# Mutating a nanobody against an Azospirillum DUF2141 protein

The target is a DUF2141 domain-containing protein from Azospirillum, possibly just one domain of it. The site spans several strands, the neighbouring loops and a little helix, mixing hydrophobic and charged side chains.

Target sequence: MIAPVTLLALAAAGTASAGELRATVRNVKPNQGKVMIALFDSAEAQAAKAPRAGYFAAAVGTELVAVFPDLPAGRYGLIAFQDLDNDGELATGLFGIPAEPHGFSRSARGSFGPPKFDDYAVPVGASGVVTTEIRLVE

Starting nanobody: QVQLVESGGGLVQPGGSLRLSCVDSRSISPFQRTNWYRQAPGKERELVAALNPYGKTKYADSVKGRFTISRDNAKNTVYLQMRDLKPEDTAVYYCNLGLFSSDPSGPWGQGTQVTVSS

The predicted pose of the binder on its target:
């Protein structure tokens, strides 16, 4: 009974498992527009602007929590921005740097330009809950 | 992998109508901006219509009142309904997805030819 733990673990690992990722978005400007979050499951998906999932909500407080349930085991990158004028677009400034508040999972930052997918990707297991922080910056 | 397939083009007389379709091999997310572009011979590709994640639409001035963009999430399909077609609408039409900006994303599809001839 106890000795089959390895067999039970192998069998259990192959069935109906899903992880959950929770993102706390901080430094939100309250009562201005919406916070949008896109979840990508690969660098290729991010480059293609093809998110696996998304979330948006009115910016009522200085932070919010977004929940992404039912995720297969893998690595996930989150990109958030605060869409201050509700046009569904991230305003960009000089050199393509976002002009509106924005952030990446793990509060990742790039040295010059945005961080690479591997810098902000969050590992999610076959089960359980993983948390990450996205600090919006201007 | 993401692949967009445009269809519904053809040869039509001035004043006629066509409905273009854009199908995504992945589920088109309601969180994505969806766009129609066109490119006439010798001209730059131009935005024709856009539908943002909040349901707001945007149209080029040259097609306002004649073209309607819409989305059917159950079918993973975005449509461009074109009415009162003019010779100036002759072009290859492309759909493309955006997320946080109006800049086109990914690779372009093959497009669908619309020809309006008198």
């Amino acid at each position: 009974m106890i000795a089959p733990v390895t067999l039970l673990a192998l069998a259990a690992a192959g069935t109906a498992s899903a992880g959950e990722l929770r993102a706390t978005v901080r430094n939100v400007k309250p009562n201005q527009g919406k916070v949008m979050i896109a979840l990508f499951d690969s660098a290729e998906a991010q480059a293609a602007k093809a998110p696996r999932a998304g979330y948006f909500a009115a910016a009522v407080g200085t932070e919010l929590v977004a929940v992404f349930p039912d995720l297969p085991a893998g690595r996930y990158g989150l990109i958030a921005f605060q869409d201050l004028d509700n046009d569904g677009e991230l305003a960009t400034g000089l050199f393509g740097i976002p002009a509106e508040p924005h952030g990446f999972s793990r509060s990742a930052r790039g040295s010059f330009g945005p961080p690479k997918f591997d810098d902000y990707a969050v590992p999610v297991g076959a089960s359980g809950v993983v948390t990450t922080e996205i600090r919006l910056v201007e | 992998q993401v692949q967009l397939v445009e269809s519904g083009g053809g040869l039509v007389q001035p004043g006629g109508s066509l409905r273009l379709s854009c199908v995504d091999s992945r589920s088109i997310s309601p969180f994505q901006r969806t766009n129609w572009y066109r490119q006439a011979p010798g001209k730059e590709r131009e935005l024709v219509a856009a539908l943002n994640p909040y349901g707001k639409t945007k149209y080029a001035d040259s097609v306002k009142g004649r073209f309607t963009i819409s989305r059917d999430n159950a079918k993973n399909t975005v449509y461009l309904q074109m009415r009162d077609l003019k010779p100036e609408d002759t072009a290859v039409y492309y759909c493309n997805l955006g997320l946080f900006s109006s800049d086109p994303s990914g690779p372009w599809g093959q497009g669908t030819q619309v020809t309006v001839s008198s």

Residues are numbered sequentially along each chain, not by an antibody scheme. All structures and outcomes here are computed, and none is measured. Each variant mutates the parent, the best binder so far, and is compared with it.

## P53E

Should P53E be avoided?

Prediction: Yes, binding drops. In the parent, CDR2's Pro53 rests against the target's Met36, whereas the variant has no reliable bound structure. Glutamate may suit this hydrophobic spot poorly, or the loop may need proline's rigidity. The parent stays.

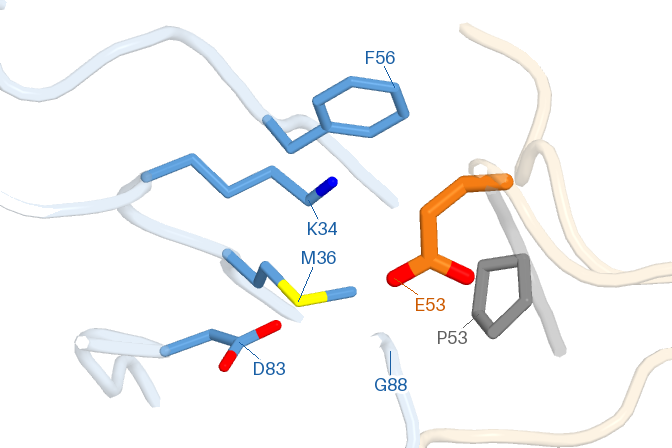
P53E with the target's Met36 and Phe56; close-ups show the old side chain in gray, the new one in orange and target residues in blue. Each close-up shows one of several predicted models, with close polar atoms joined by dashes; a bond that most other predictions lack is treated as absent in the text.

## F100S

Is the interaction with the target likely to be reinforced by F100S?

Prediction: No, it is likely left about as is. CDR3's Phe100 lies against the target's Ile79, Phe81 and Leu90 and shares a backbone hydrogen bond with Leu90. Serine meets only the target's Glu89. However, the binder's Leu99 leaves its own partners and takes over the Leu90 bond, which may compensate. The mutation is not kept.

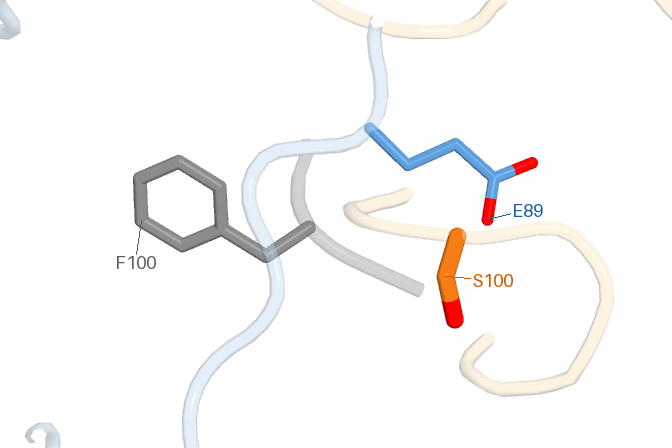
F100S with the target's Glu89, the old binder overlaid on the new pose.

## F31G

Characterise the effect of F31G on binding to the target.

Prediction: Neutral, with binding essentially unaltered. CDR1's Phe31 covers the target's Gly54, Tyr55 and Phe56, a patch that glycine only grazes. A new hydrogen bond from the binder's Ser29 to the backbone of the target's Gly54 may offset the missing ring. The parent stays.

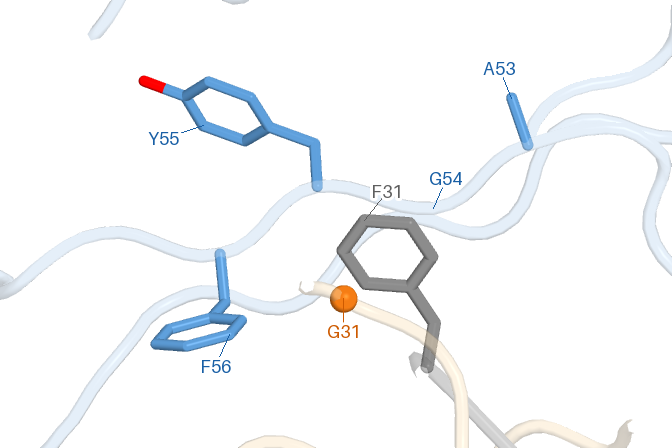
F31G with the target's Ala53, Gly54, Tyr55 and Phe56.

## S102A

Is S102A a neutral change as far as binding goes?

Prediction: Yes, roughly neutral. CDR3's Ser102 only brushes the target's Glu89, and alanine makes no lasting contact. The hydroxyl seems to contribute little, and contacts elsewhere shift to no net effect. The mutation is not kept.

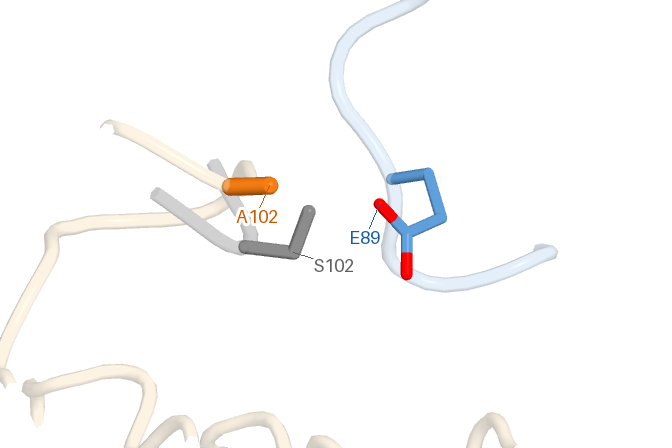
S102A with the target's Glu89.

## R26T

Assuming the R26T variant were built, would it beat the parent at binding the target?

Prediction: Probably not; it would fall short. CDR1's Arg26 forms a salt bridge with the target's Asp41 and a hydrogen bond to the backbone of its Ala50. The variant cannot be placed with confidence, perhaps because threonine lacks the reach and charge for those contacts. The parent stays.

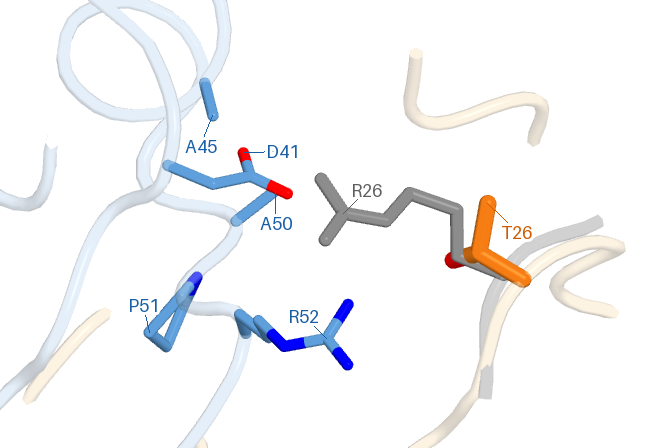
R26T overlaid on the earlier design's pose, with the target's Asp41, Ala50 and Arg52.

## F100W

Would ordering F100W give me a better binder than I have now?

Prediction: Yes, a far better binder. Tryptophan in CDR3 keeps phenylalanine's contacts with the target's Ile79 and Phe81, along with the backbone bond to Leu90. It also reaches the target's Met36, Ile37 and Ala38, and covering this hydrophobic strand plausibly drives the gain. Elsewhere, the binder's Lys56 gains a hydrogen bond to the backbone of the target's Asn86. This variant becomes the parent.

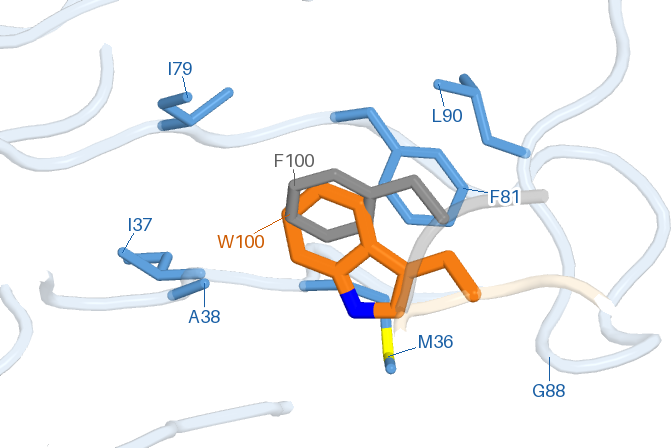
F100W with the target's Met36, Ile37, Ala38, Ile79, Phe81 and Leu90.

## S105E

Should S105E be avoided?

Prediction: Yes, binding drops. CDR3's Ser105 sits against the target's Lys49 and hydrogen-bonds to its backbone. Glutamate keeps the contact but loses the bond, and forms no salt bridge despite the opposite charge. A small side chain may simply fit better here. The parent stays.

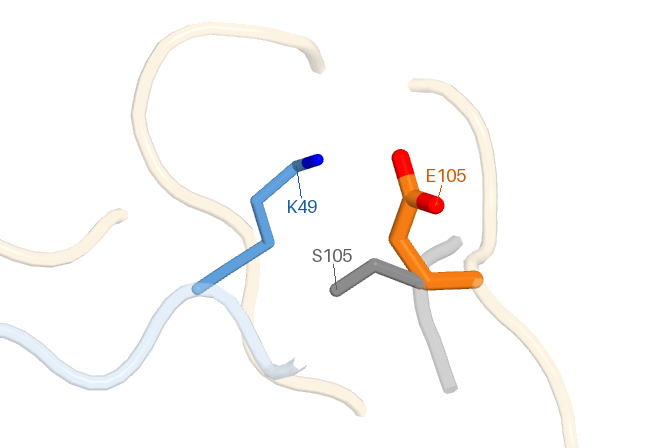
S105E with the target's Lys49, the old binder overlaid on the new pose.

## G106V

Is the interaction with the target likely to be reinforced by G106V?

Prediction: No, it is likely undermined severely. CDR3's Gly106 just skims the target's Ala48, and valine has no stable partner. The binder's Ser105 stops resting against the target's Lys49, although the binder's Asp103 gains a salt bridge to that lysine. The loop may need a backbone shape that glycine allows and branched valine resists. The mutation is not kept.

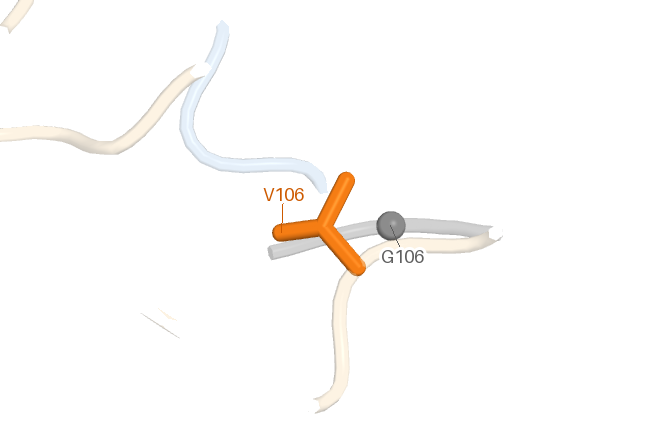
G106V, the old binder overlaid on the new pose, with no target residue near enough to draw.

## N52Q

Characterise the effect of N52Q on binding to the target.

Prediction: Strongly unfavourable, as binding suffers badly. Asparagine and glutamine at this CDR2 position both hydrogen-bond to the backbone of the target's Asp87, but the binder's Tyr54 loses its packing against the target's Asp83. The extra methylene may nudge the loop out of place, though the contacts hardly explain so large a loss. The parent stays.

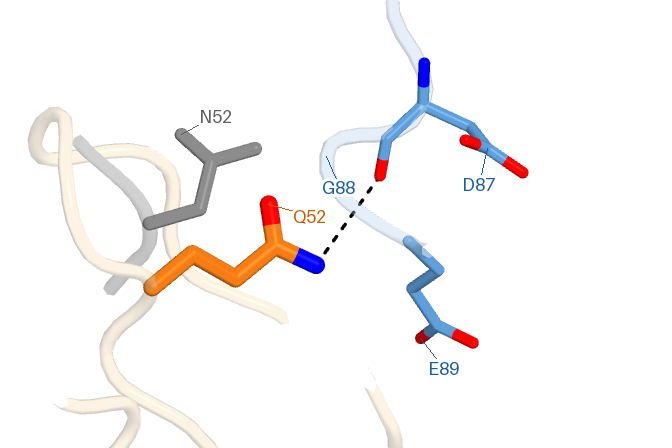
N52Q with the target's Asp87, Gly88 and Glu89.

## S105R

Is S105R a neutral change as far as binding goes?

Prediction: No, it is highly detrimental. Arginine in CDR3 gives up serine's hydrogen bond to the backbone of the target's Lys49 and makes only glancing contact with that residue. Long side chains of either charge now fare badly here, suggesting a preference for small size, and repulsion from the lysine may add to arginine's penalty. The mutation is not kept.

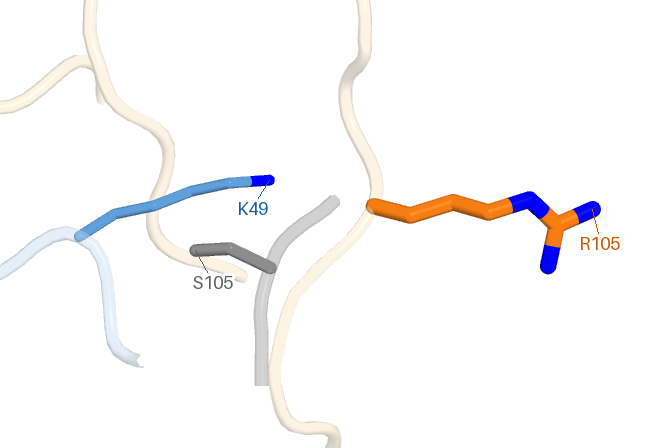
S105R with the target's Lys49, the old binder overlaid on the new pose.

## Y54F

Assuming the Y54F variant were built, would it beat the parent at binding the target?

Prediction: Probably not; it would fall far short. CDR2's Tyr54 nestles among the target's Lys34, Met36, Phe56 and the loop from Asn86 to Gly88, and hydrogen-bonds to its Asp83. Phenylalanine lacks only the hydroxyl, yet no trustworthy complex emerges, which suggests that this bond anchors the ring. The parent stays.

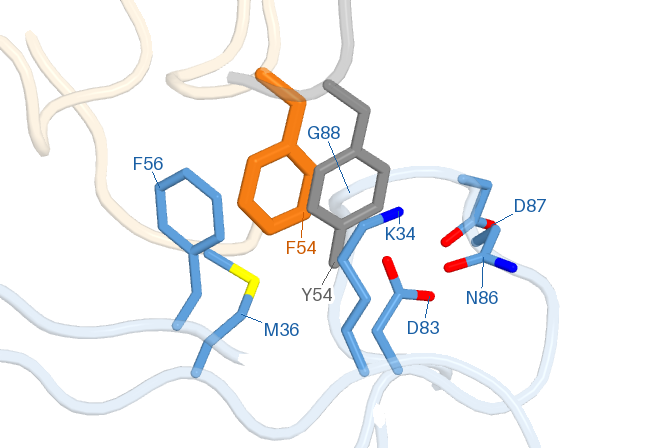
Y54F with the target's Lys34, Met36, Phe56, Asp83 and Asn86 to Gly88.

## G98S

Would ordering G98S give me a better binder than I have now?

Prediction: Yes, a better binder. Neither residue at this CDR3 position touches the target consistently, and the binder's Lys58 even loses its salt bridge with the target's Glu89. The contacts do not explain the gain, though serine might steady the base of the loop. This variant becomes the parent.

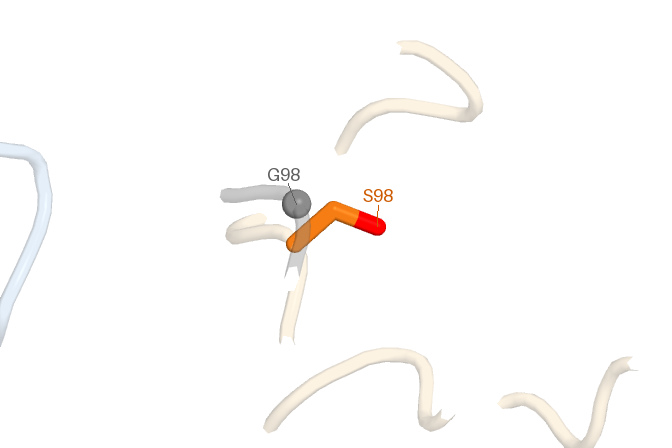
G98S, with no target residue near enough to draw.

## Q32F

Should Q32F be avoided?

Prediction: No, it boosts binding. CDR1's Gln32 leans on the target's Pro51, while phenylalanine extends that contact to the target's Ala38, Ala53 and Gly54. These small, nonpolar residues probably suit a flat ring better than a polar amide. The binder's Pro107 also meets the target's Ala50, although some other contacts lapse, including the hydrogen bond from the binder's Lys56. This variant becomes the parent.

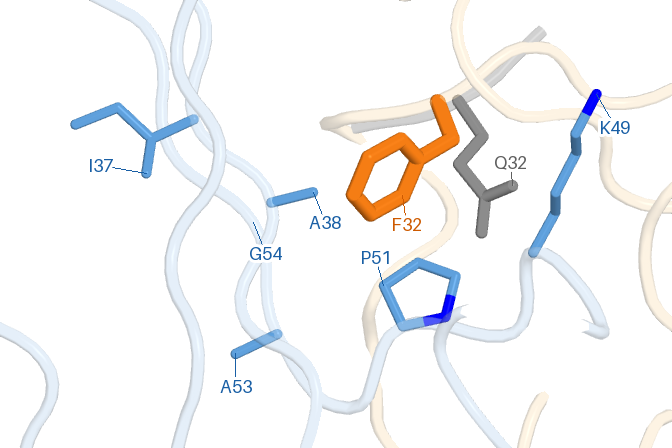
Q32F with the target's Ala38, Pro51, Ala53 and Gly54.

## S101T

Is the interaction with the target likely to be reinforced by S101T?

Prediction: No, it is likely left about as is. CDR3's Ser101 has no persistent partner, and threonine only grazes the target's Leu90 and Gly93. The added methyl apparently buries too little surface to matter. The parent stays.

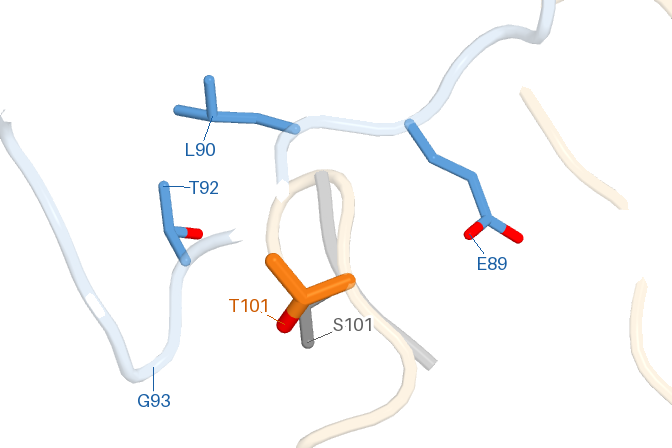
S101T with the target's Leu90 and Gly93.

## W100F

Characterise the effect of W100F on binding to the target.

Prediction: Neutral, with binding essentially unaltered. In this parent, phenylalanine in CDR3 reaches the target's Met36, Ile37 and Ala38 just as tryptophan does, which it does not do in the starting design. Both also contact the target's Phe81 and keep the backbone bond to Leu90. Covering that strand therefore seems to matter more than which ring does it. Tryptophan stays.

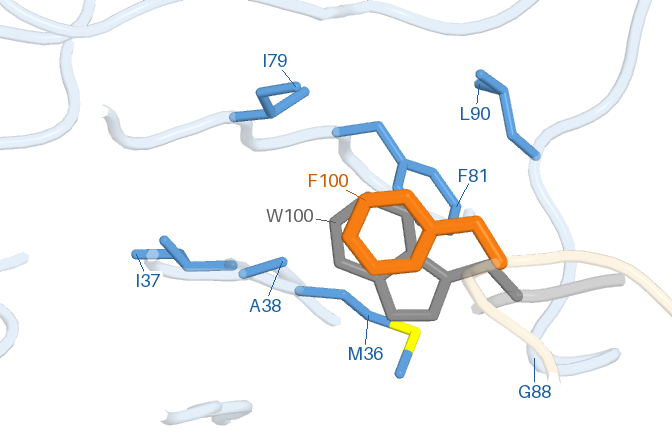
W100F with the target's Met36, Ile37, Ala38, Ile79, Phe81 and Leu90.

## What the target wants

The best design carries F100W, G98S and Q32F. It has a confidently modelled interface and is predicted to bind far better than the starting nanobody.

Final sequence: QVQLVESGGGLVQPGGSLRLSCVDSRSISPFFRTNWYRQAPGKERELVAALNPYGKTKYADSVKGRFTISRDNAKNTVYLQMRDLKPEDTAVYYCNLSLWSSDPSGPWGQGTQVTVSS

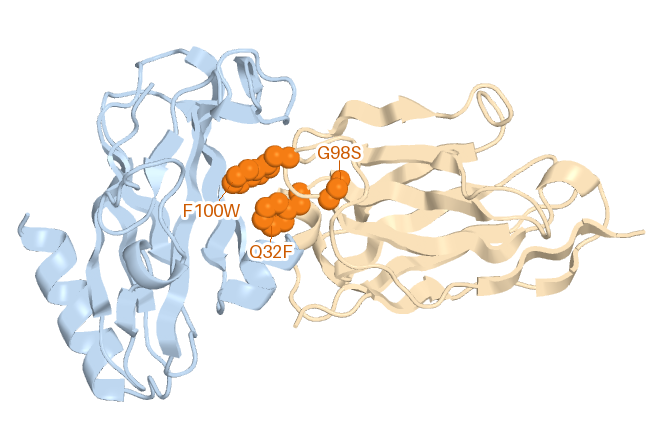
The final complex, with the target in pale blue, the binder in pale orange and side chains that differ from the start as orange spheres.

The predictions favour aromatic rings on the target's nonpolar surface: one at binder position 100 that reaches the strand from Met36 to Ala38, and phenylalanine at binder position 32, over the target's Pro51 and Ala53. In CDR2 they favour Tyr54, with its hydroxyl bonded to the target's Asp83, alongside Asn52 and Pro53. In CDR3 they favour small residues near the target's Lys49, namely Ser105 and Gly106, plus Ser98 for reasons that remain unclear.

The binder's Arg26 is preferred to threonine in the starting design, although in the final model it lies beside the target's like-charged Arg52 and no longer pairs with Asp41. Binder positions 31, 101 and 102 tolerate the mutations tried. The predictions argue against removing the binder's Tyr54 hydroxyl, lengthening its Asn52, or placing glutamate at 53, valine at 106 or a long charged side chain at 105.